The starting design was a 69-residue helical minibinder that laid its first two helices across the strands and adjoining loops of its target, a DUF3060 domain-containing protein from Mycobacteriaceae. All structures and effects described here are computed predictions, plausible but untested by experiment.

Target sequence: MAGCGQHNNGTVPSSGTSSPTPSTSSTGAQFDIGNTINYVSTGTTTTLDCGDGKSLNVGGFNNTLTVRGTCGTVSIGGGDNKITVDKIDTNINVVGSHNAITYKDGEPKVENLGTGNTINKAG

Starting design: SNAEAIGAFKETALWPRKNLKDVKVHLRAARFNRNIFRQFIDHNGLKDDPMAKEVLREMEEIIKELEAQ

Structure prediction before any mutation:
Amino acid sequence: MAGCGQHNNGTVPSSGTSSPTPSTSSTGAQFDIGNTINYVSTGTTTTLDCGDGKSLNVGGFNNTLTVRGTCGTVSIGGGDNKITVDKIDTNINVVGSHNAITYKDGEPKVENLGTGNTINKAG
Amino acid sequence: SNAEAIGAFKETALWPRKNLKDVKVHLRAARFNRNIFRQFIDHNGLKDDPMAKEVLREMEEIIKELEAQ
């Protein structure tokens, strides 16, 4: 029985070159359902991206959020949040307290059902 | 993590008691945050998680108290 023995320890080099997935530095709850981003946290500073027309719901309090892209509807139900948005196309709905929202572009319908909220277009 | 997220939702339930005096504003905020938490629970399969269940129960109690005023 002639065998051409090759080898081999049977060790296959594993591809161990991948790093751990870098985590985005955000605390609290962020999750997307359909075309809506939900963000609920307390005392955070972070950047969100509506991309090309996603809606955004913000809960919690004392967050400083920078929101890029174009948002369809932005709804705020927390308090003491400071939110800057690149563009809002459809609506802003605020039901919380002492939130400050600034958007740079767009002509959304503004509904303010809360207390002490400030909603301004930058400029 | 889910535990950190559940904690954040709990804080949104407790914050309005200290910071909102208007019952209607408080009720709207409480309902808004509870609805998002229900979606979070469903999205992450947490209906049987004891922490999520307790926080949801607390949020619902606050809403019921406000509705009775």

Helix 2 supplied most of the interface. Binder F32 lay against target V58, S75, I76, G77 and V95, and binder I36 against target F31, N38 and V40. Further along, binder F40 met target F31, while binder Q39 and H43 met target I33. At the other end, binder R28 hydrogen-bonded to the backbone of target L113. From helix 1, binder A5, F9, T12 and W15 together covered target A29, F31, V40, G60 and F61.

Each trial made a substitution in the parent sequence, meaning the best design up to that point.

## Trial 1: F40M

F40M in helix 2 was predicted to diminish binding. Methionine still reached target F31, so the contact survived, but a flexible chain may have matched that aromatic ring less well than phenylalanine did.

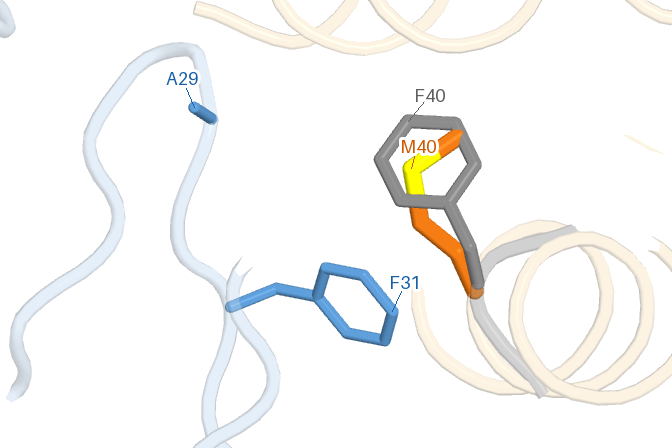
F40M beside target A29 and F31, with the old side chain in gray, the new one in orange and target residues in blue. Here and below, any dashes link polar atoms that lie close in one sampled model; the text goes by what most predictions agree on, which may be fewer bonds.

## Trial 2: F32Q

With F32Q, the modelled interface deteriorated sharply. The ring had covered the patch around target V58, I76 and V95, and without it the binder could not be placed reliably. Polar glutamine probably made a poor partner for this largely nonpolar surface.

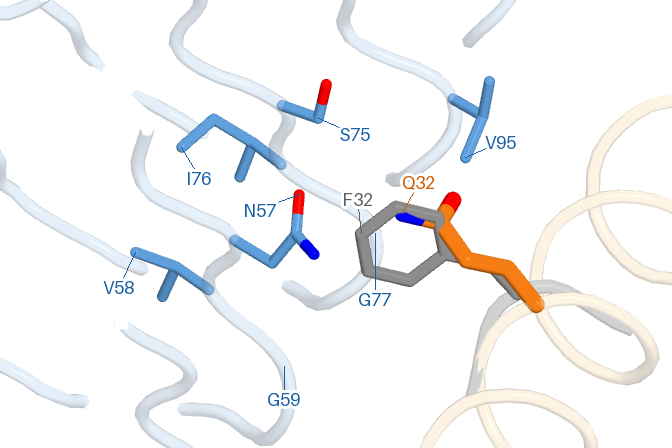
F32Q, overlaid on the parent's pose, with target N57, V58, G59, S75, I76, G77 and V95.

## Trial 3: F32L

F32L scored far below the parent sequence. Leucine kept the position hydrophobic, yet the binder's placement again became uncertain. Together with the glutamine result, this suggested that the patch needed the breadth or flatness of a ring as well as nonpolar character.

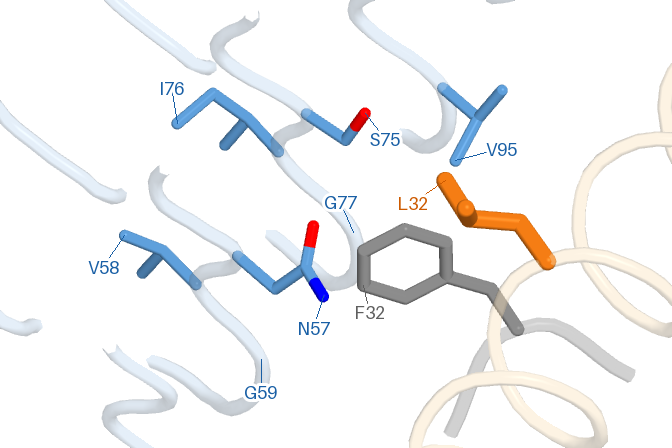
F32L among target N57, V58, G59, S75, I76, G77 and V95.

## Trial 4: M51R

M51R in helix 3 was predicted to be neutral. Neither side chain made lasting contact with the target, which probably explained why the added charge mattered little. The parent sequence kept methionine.

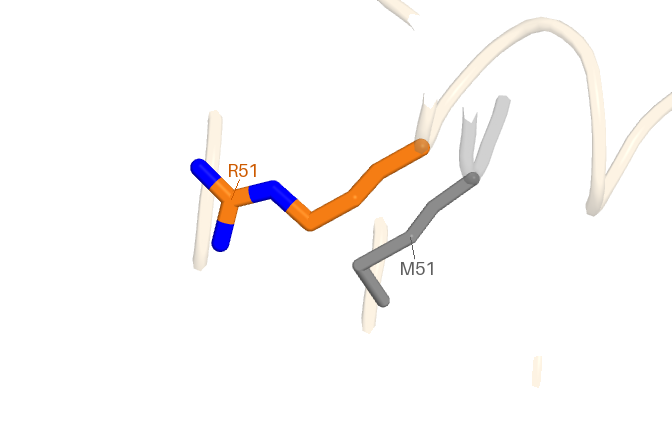
M51R, with no target residue near enough to show.

## Trial 5: I36G

I36G in helix 2 was predicted to be strongly deleterious. Isoleucine had bridged target F31, N38 and V40, whereas the glycine variant found no dependable binding position. Glycine removed the side chain entirely and may also have loosened the helix.

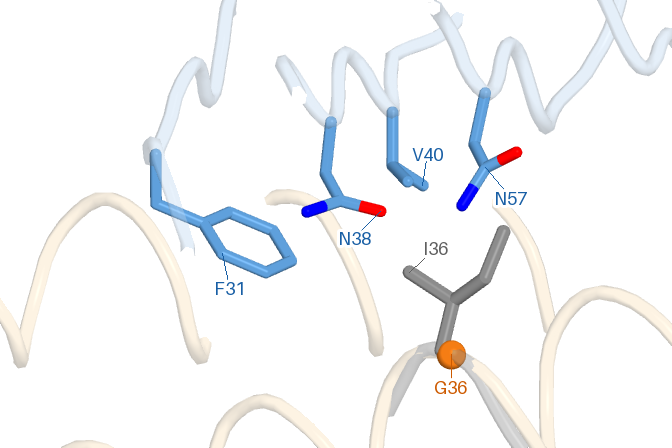
I36G facing target F31, N38, V40 and N57.

## Trial 6: Q39F

The helix 2 substitution Q39F scored below the parent sequence. Both glutamine and phenylalanine rested against target I33, so the larger hydrophobic group found no new partner. The contacts did not explain the decline.

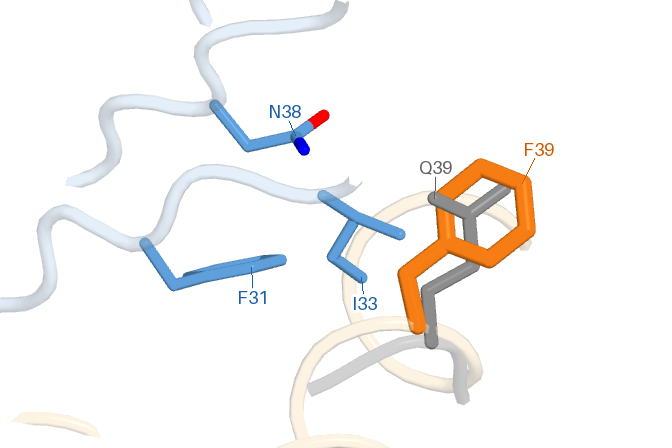
Q39F near target F31, I33 and N38.

## Trial 7: N33H

N33H in helix 2 was predicted to boost binding greatly. Asparagine had only grazed target G59, G60 and G77. Histidine settled against target G59 and G77 and hydrogen-bonded to the backbone of target G60. Glycines leave their backbone accessible, which probably suited a flat ring with a polar edge.

Elsewhere, binder T12 shifted from target G60 to F61, and binder R28 came to lie against target L113. N33H was carried forward.

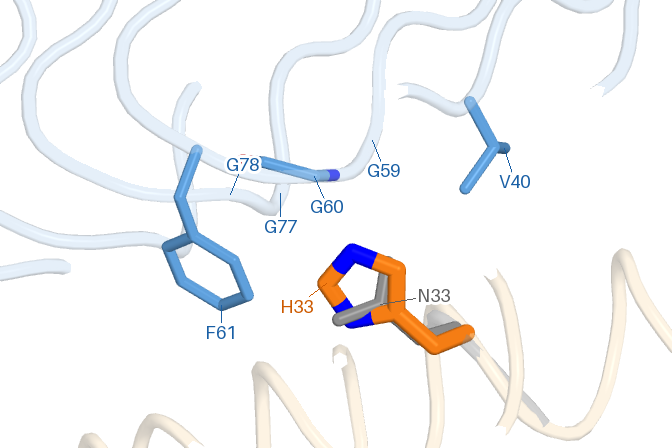
N33H with target V40, G59, G60, F61, G77 and G78.

## Trial 8: T12I

With T12I in helix 1, the modelled interface improved. Threonine had contacted target F61, while isoleucine reached target T42 and G60 as well. Exchanging a hydroxyl for more hydrocarbon probably filled this site better.

Binder E11 also gained contact with target F61, although binder A5 and F9 drew away from target A29. T12I joined N33H in the parent sequence.

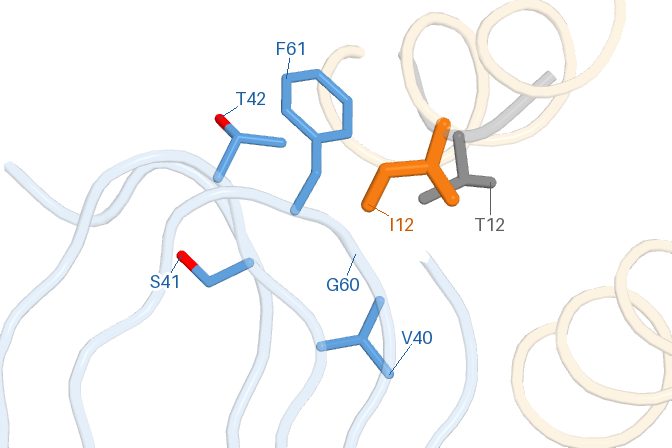
T12I next to target V40, S41, T42, G60 and F61.

## Trial 9: F40L

F40L was predicted to diminish binding severely. In this parent, phenylalanine spanned target A29 and F31, but leucine held only the latter. Binder Q39 and H43 also lost target F31, and binder L20 lost target G96, suggesting that the ring helped seat other parts of the binder.

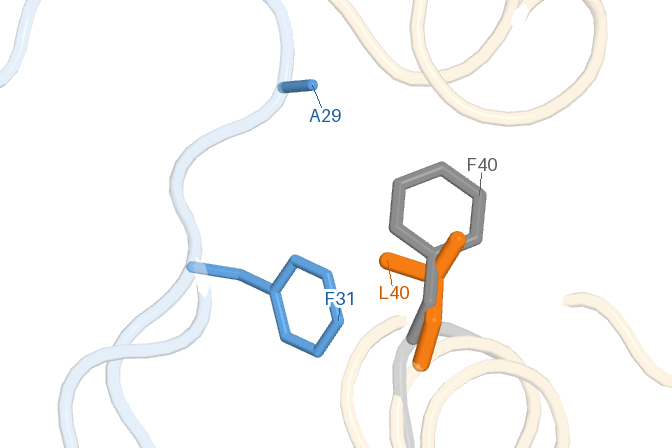
F40L opposite target A29 and F31.

## Trial 10: V23P

V23P was predicted to be deleterious. Neither residue consistently touched the target, so the contacts offered no explanation. Proline restricts the backbone and may have disturbed the beginning of helix 2.

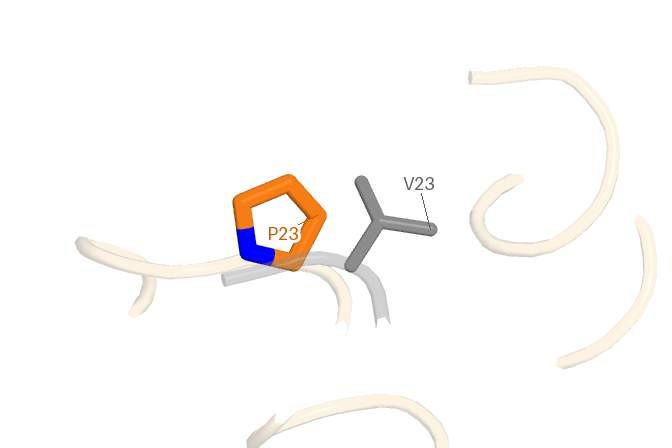
V23P, with no target residue close enough to be drawn.

## Trial 11: I36A

I36A scored far below the parent sequence. Alanine merely brushed target F31 and V40 and no longer reached target N38. Binder R28 gained target V95, while binder L20 lost target G96. Because alanine favors helices, missing bulk seemed the likeliest cause shared by this result and that of I36G.

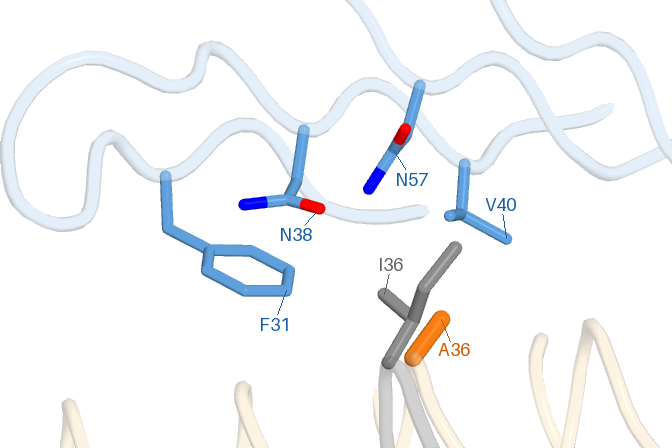
I36A alongside target F31, N38, V40 and N57.

## Trial 12: F40H

After F40H, the modelled interface deteriorated greatly. Histidine kept target F31 but lost target A29, which binder A5 picked up. A smaller, polar ring was apparently no replacement, and the methionine, leucine and histidine results together pointed to a need for a large, nonpolar aromatic group.

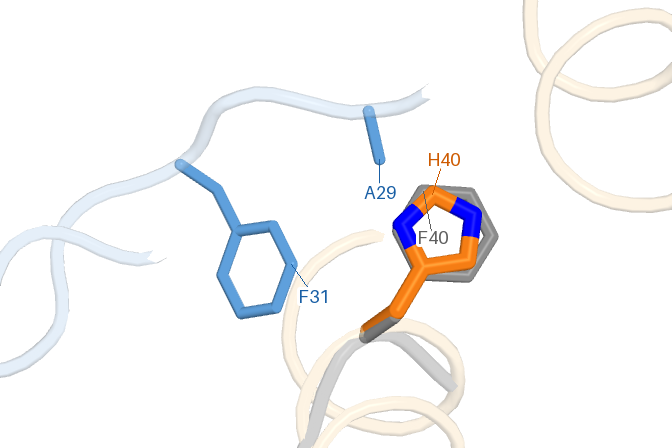
F40H with target A29 and F31.

## Trial 13: G45D

G45D scored about level with the parent sequence and was not retained. This binder loop position had no stable target contact before or after, and seemed to tolerate a charged side chain.

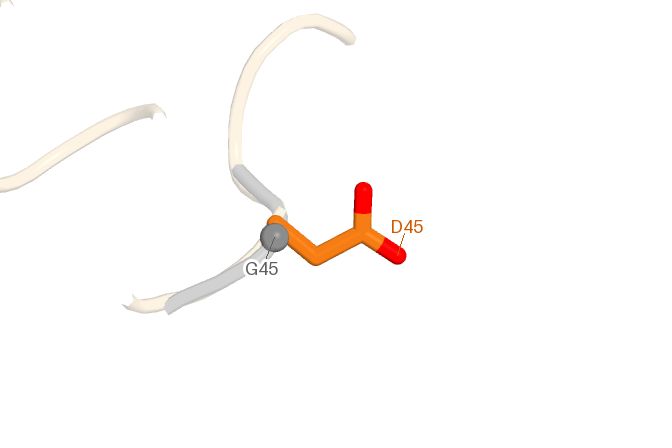
G45D, with no target residue within drawing range.

## Trial 14: M51R

M51R, now in the parent carrying N33H and T12I, was again predicted to be neutral. The position still did not engage the target. Binder A5 regained target A29 without evident benefit, and the substitution was not kept.

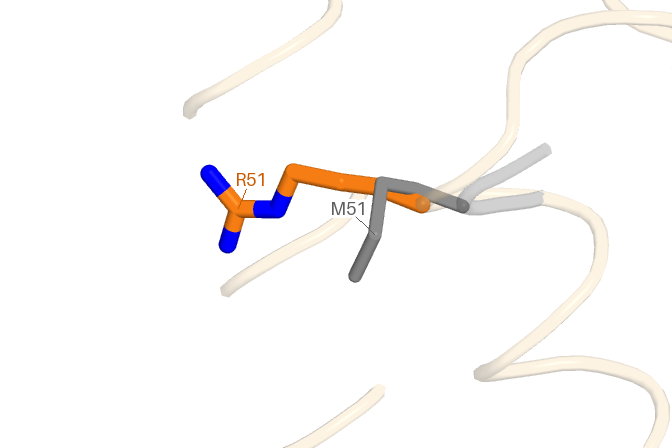
M51R, with no target residue close enough to appear.

## Trial 15: R28N

R28N in helix 2 was predicted to diminish binding. Arginine had leaned on target L113, whereas asparagine only skimmed target V95 and L113, probably because it lacked arginine's long hydrocarbon stem. Binder F32 also exchanged target N57 for V95, and binder L20 lost target G96.

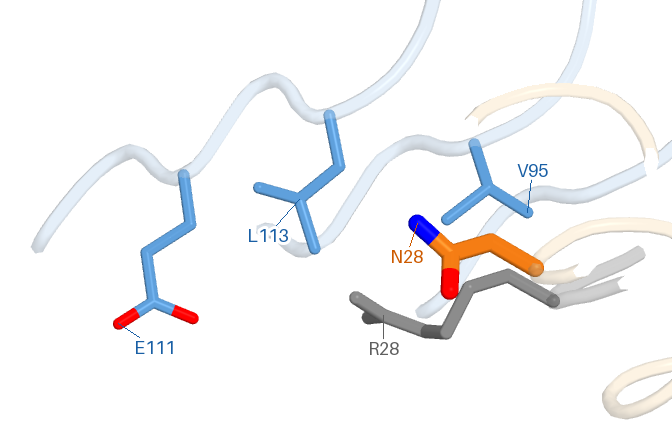
R28N near target V95, E111 and L113.

## Trial 16: W15R

W15R in helix 1 left predicted binding essentially unchanged. Tryptophan had covered target F61, G78 and G79, and arginine retained only the first. Binder E11, I12 and L20 lost target F61, T42 and G96, respectively.

New contacts may have compensated: binder V25 reached target T115, and binder R28 and F32 reached target V95. Tryptophan stayed in the parent sequence.

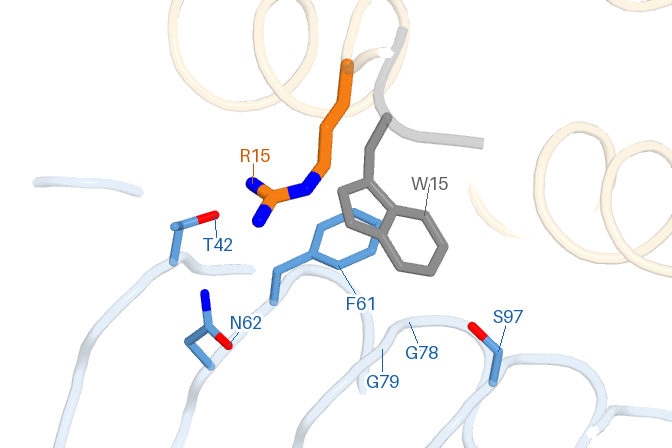
W15R among target T42, F61, N62, G78, G79 and S97.

## Trial 17: H43Y

H43Y, late in helix 2, was predicted to be neutral. Tyrosine kept histidine's contact with target F31 and added target I33, while binder A5 regained target A29. The wider contact brought no clear advantage, and the substitution was not adopted.

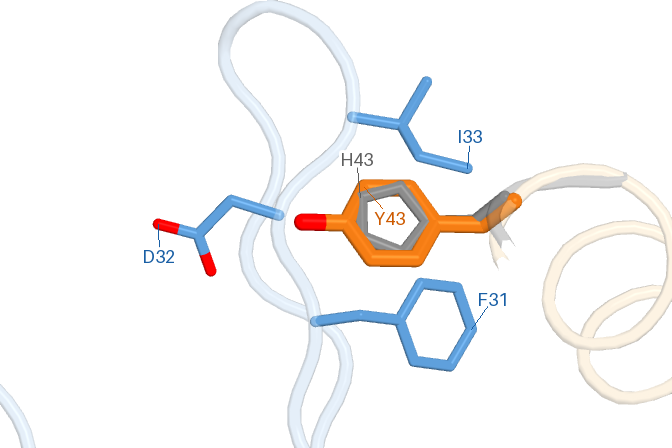
H43Y beside target F31, D32 and I33.

## The final design and what the target favored

The best design carried N33H and T12I. It scored far above the starting design, and its interface was modelled with confidence.

Final design: SNAEAIGAFKEIALWPRKNLKDVKVHLRAARFHRNIFRQFIDHNGLKDDPMAKEVLREMEEIIKELEAQ

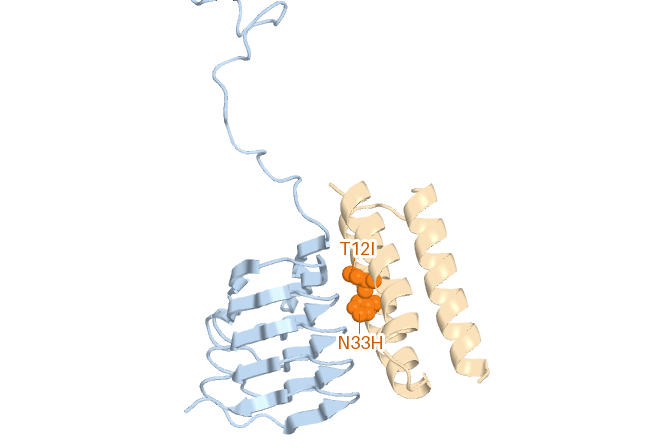
The final complex, with the target in pale blue, the binder in pale orange and the side chains changed by N33H and T12I as orange spheres.

The predictions favored a hydrophobic core on binder helix 2: phenylalanine at position 32 over target V58 and I76, a bulky aliphatic residue such as isoleucine at 36 against target F31 and V40, and phenylalanine at 40 across target A29 and F31. They also favored histidine at binder position 33, lying on target G59 and G77 and hydrogen-bonding to the backbone of target G60. Flanking this core, isoleucine at binder position 12 suited target T42, G60 and F61, and a long side chain at binder position 28 reached target L113.

Binder positions 15, 43, 45 and 51 tolerated the substitutions tried, without gain. The predictions argued against proline at binder position 23, a short side chain at 28 and phenylalanine at 39, and most strongly against making binder F32, I36 or F40 smaller or more polar.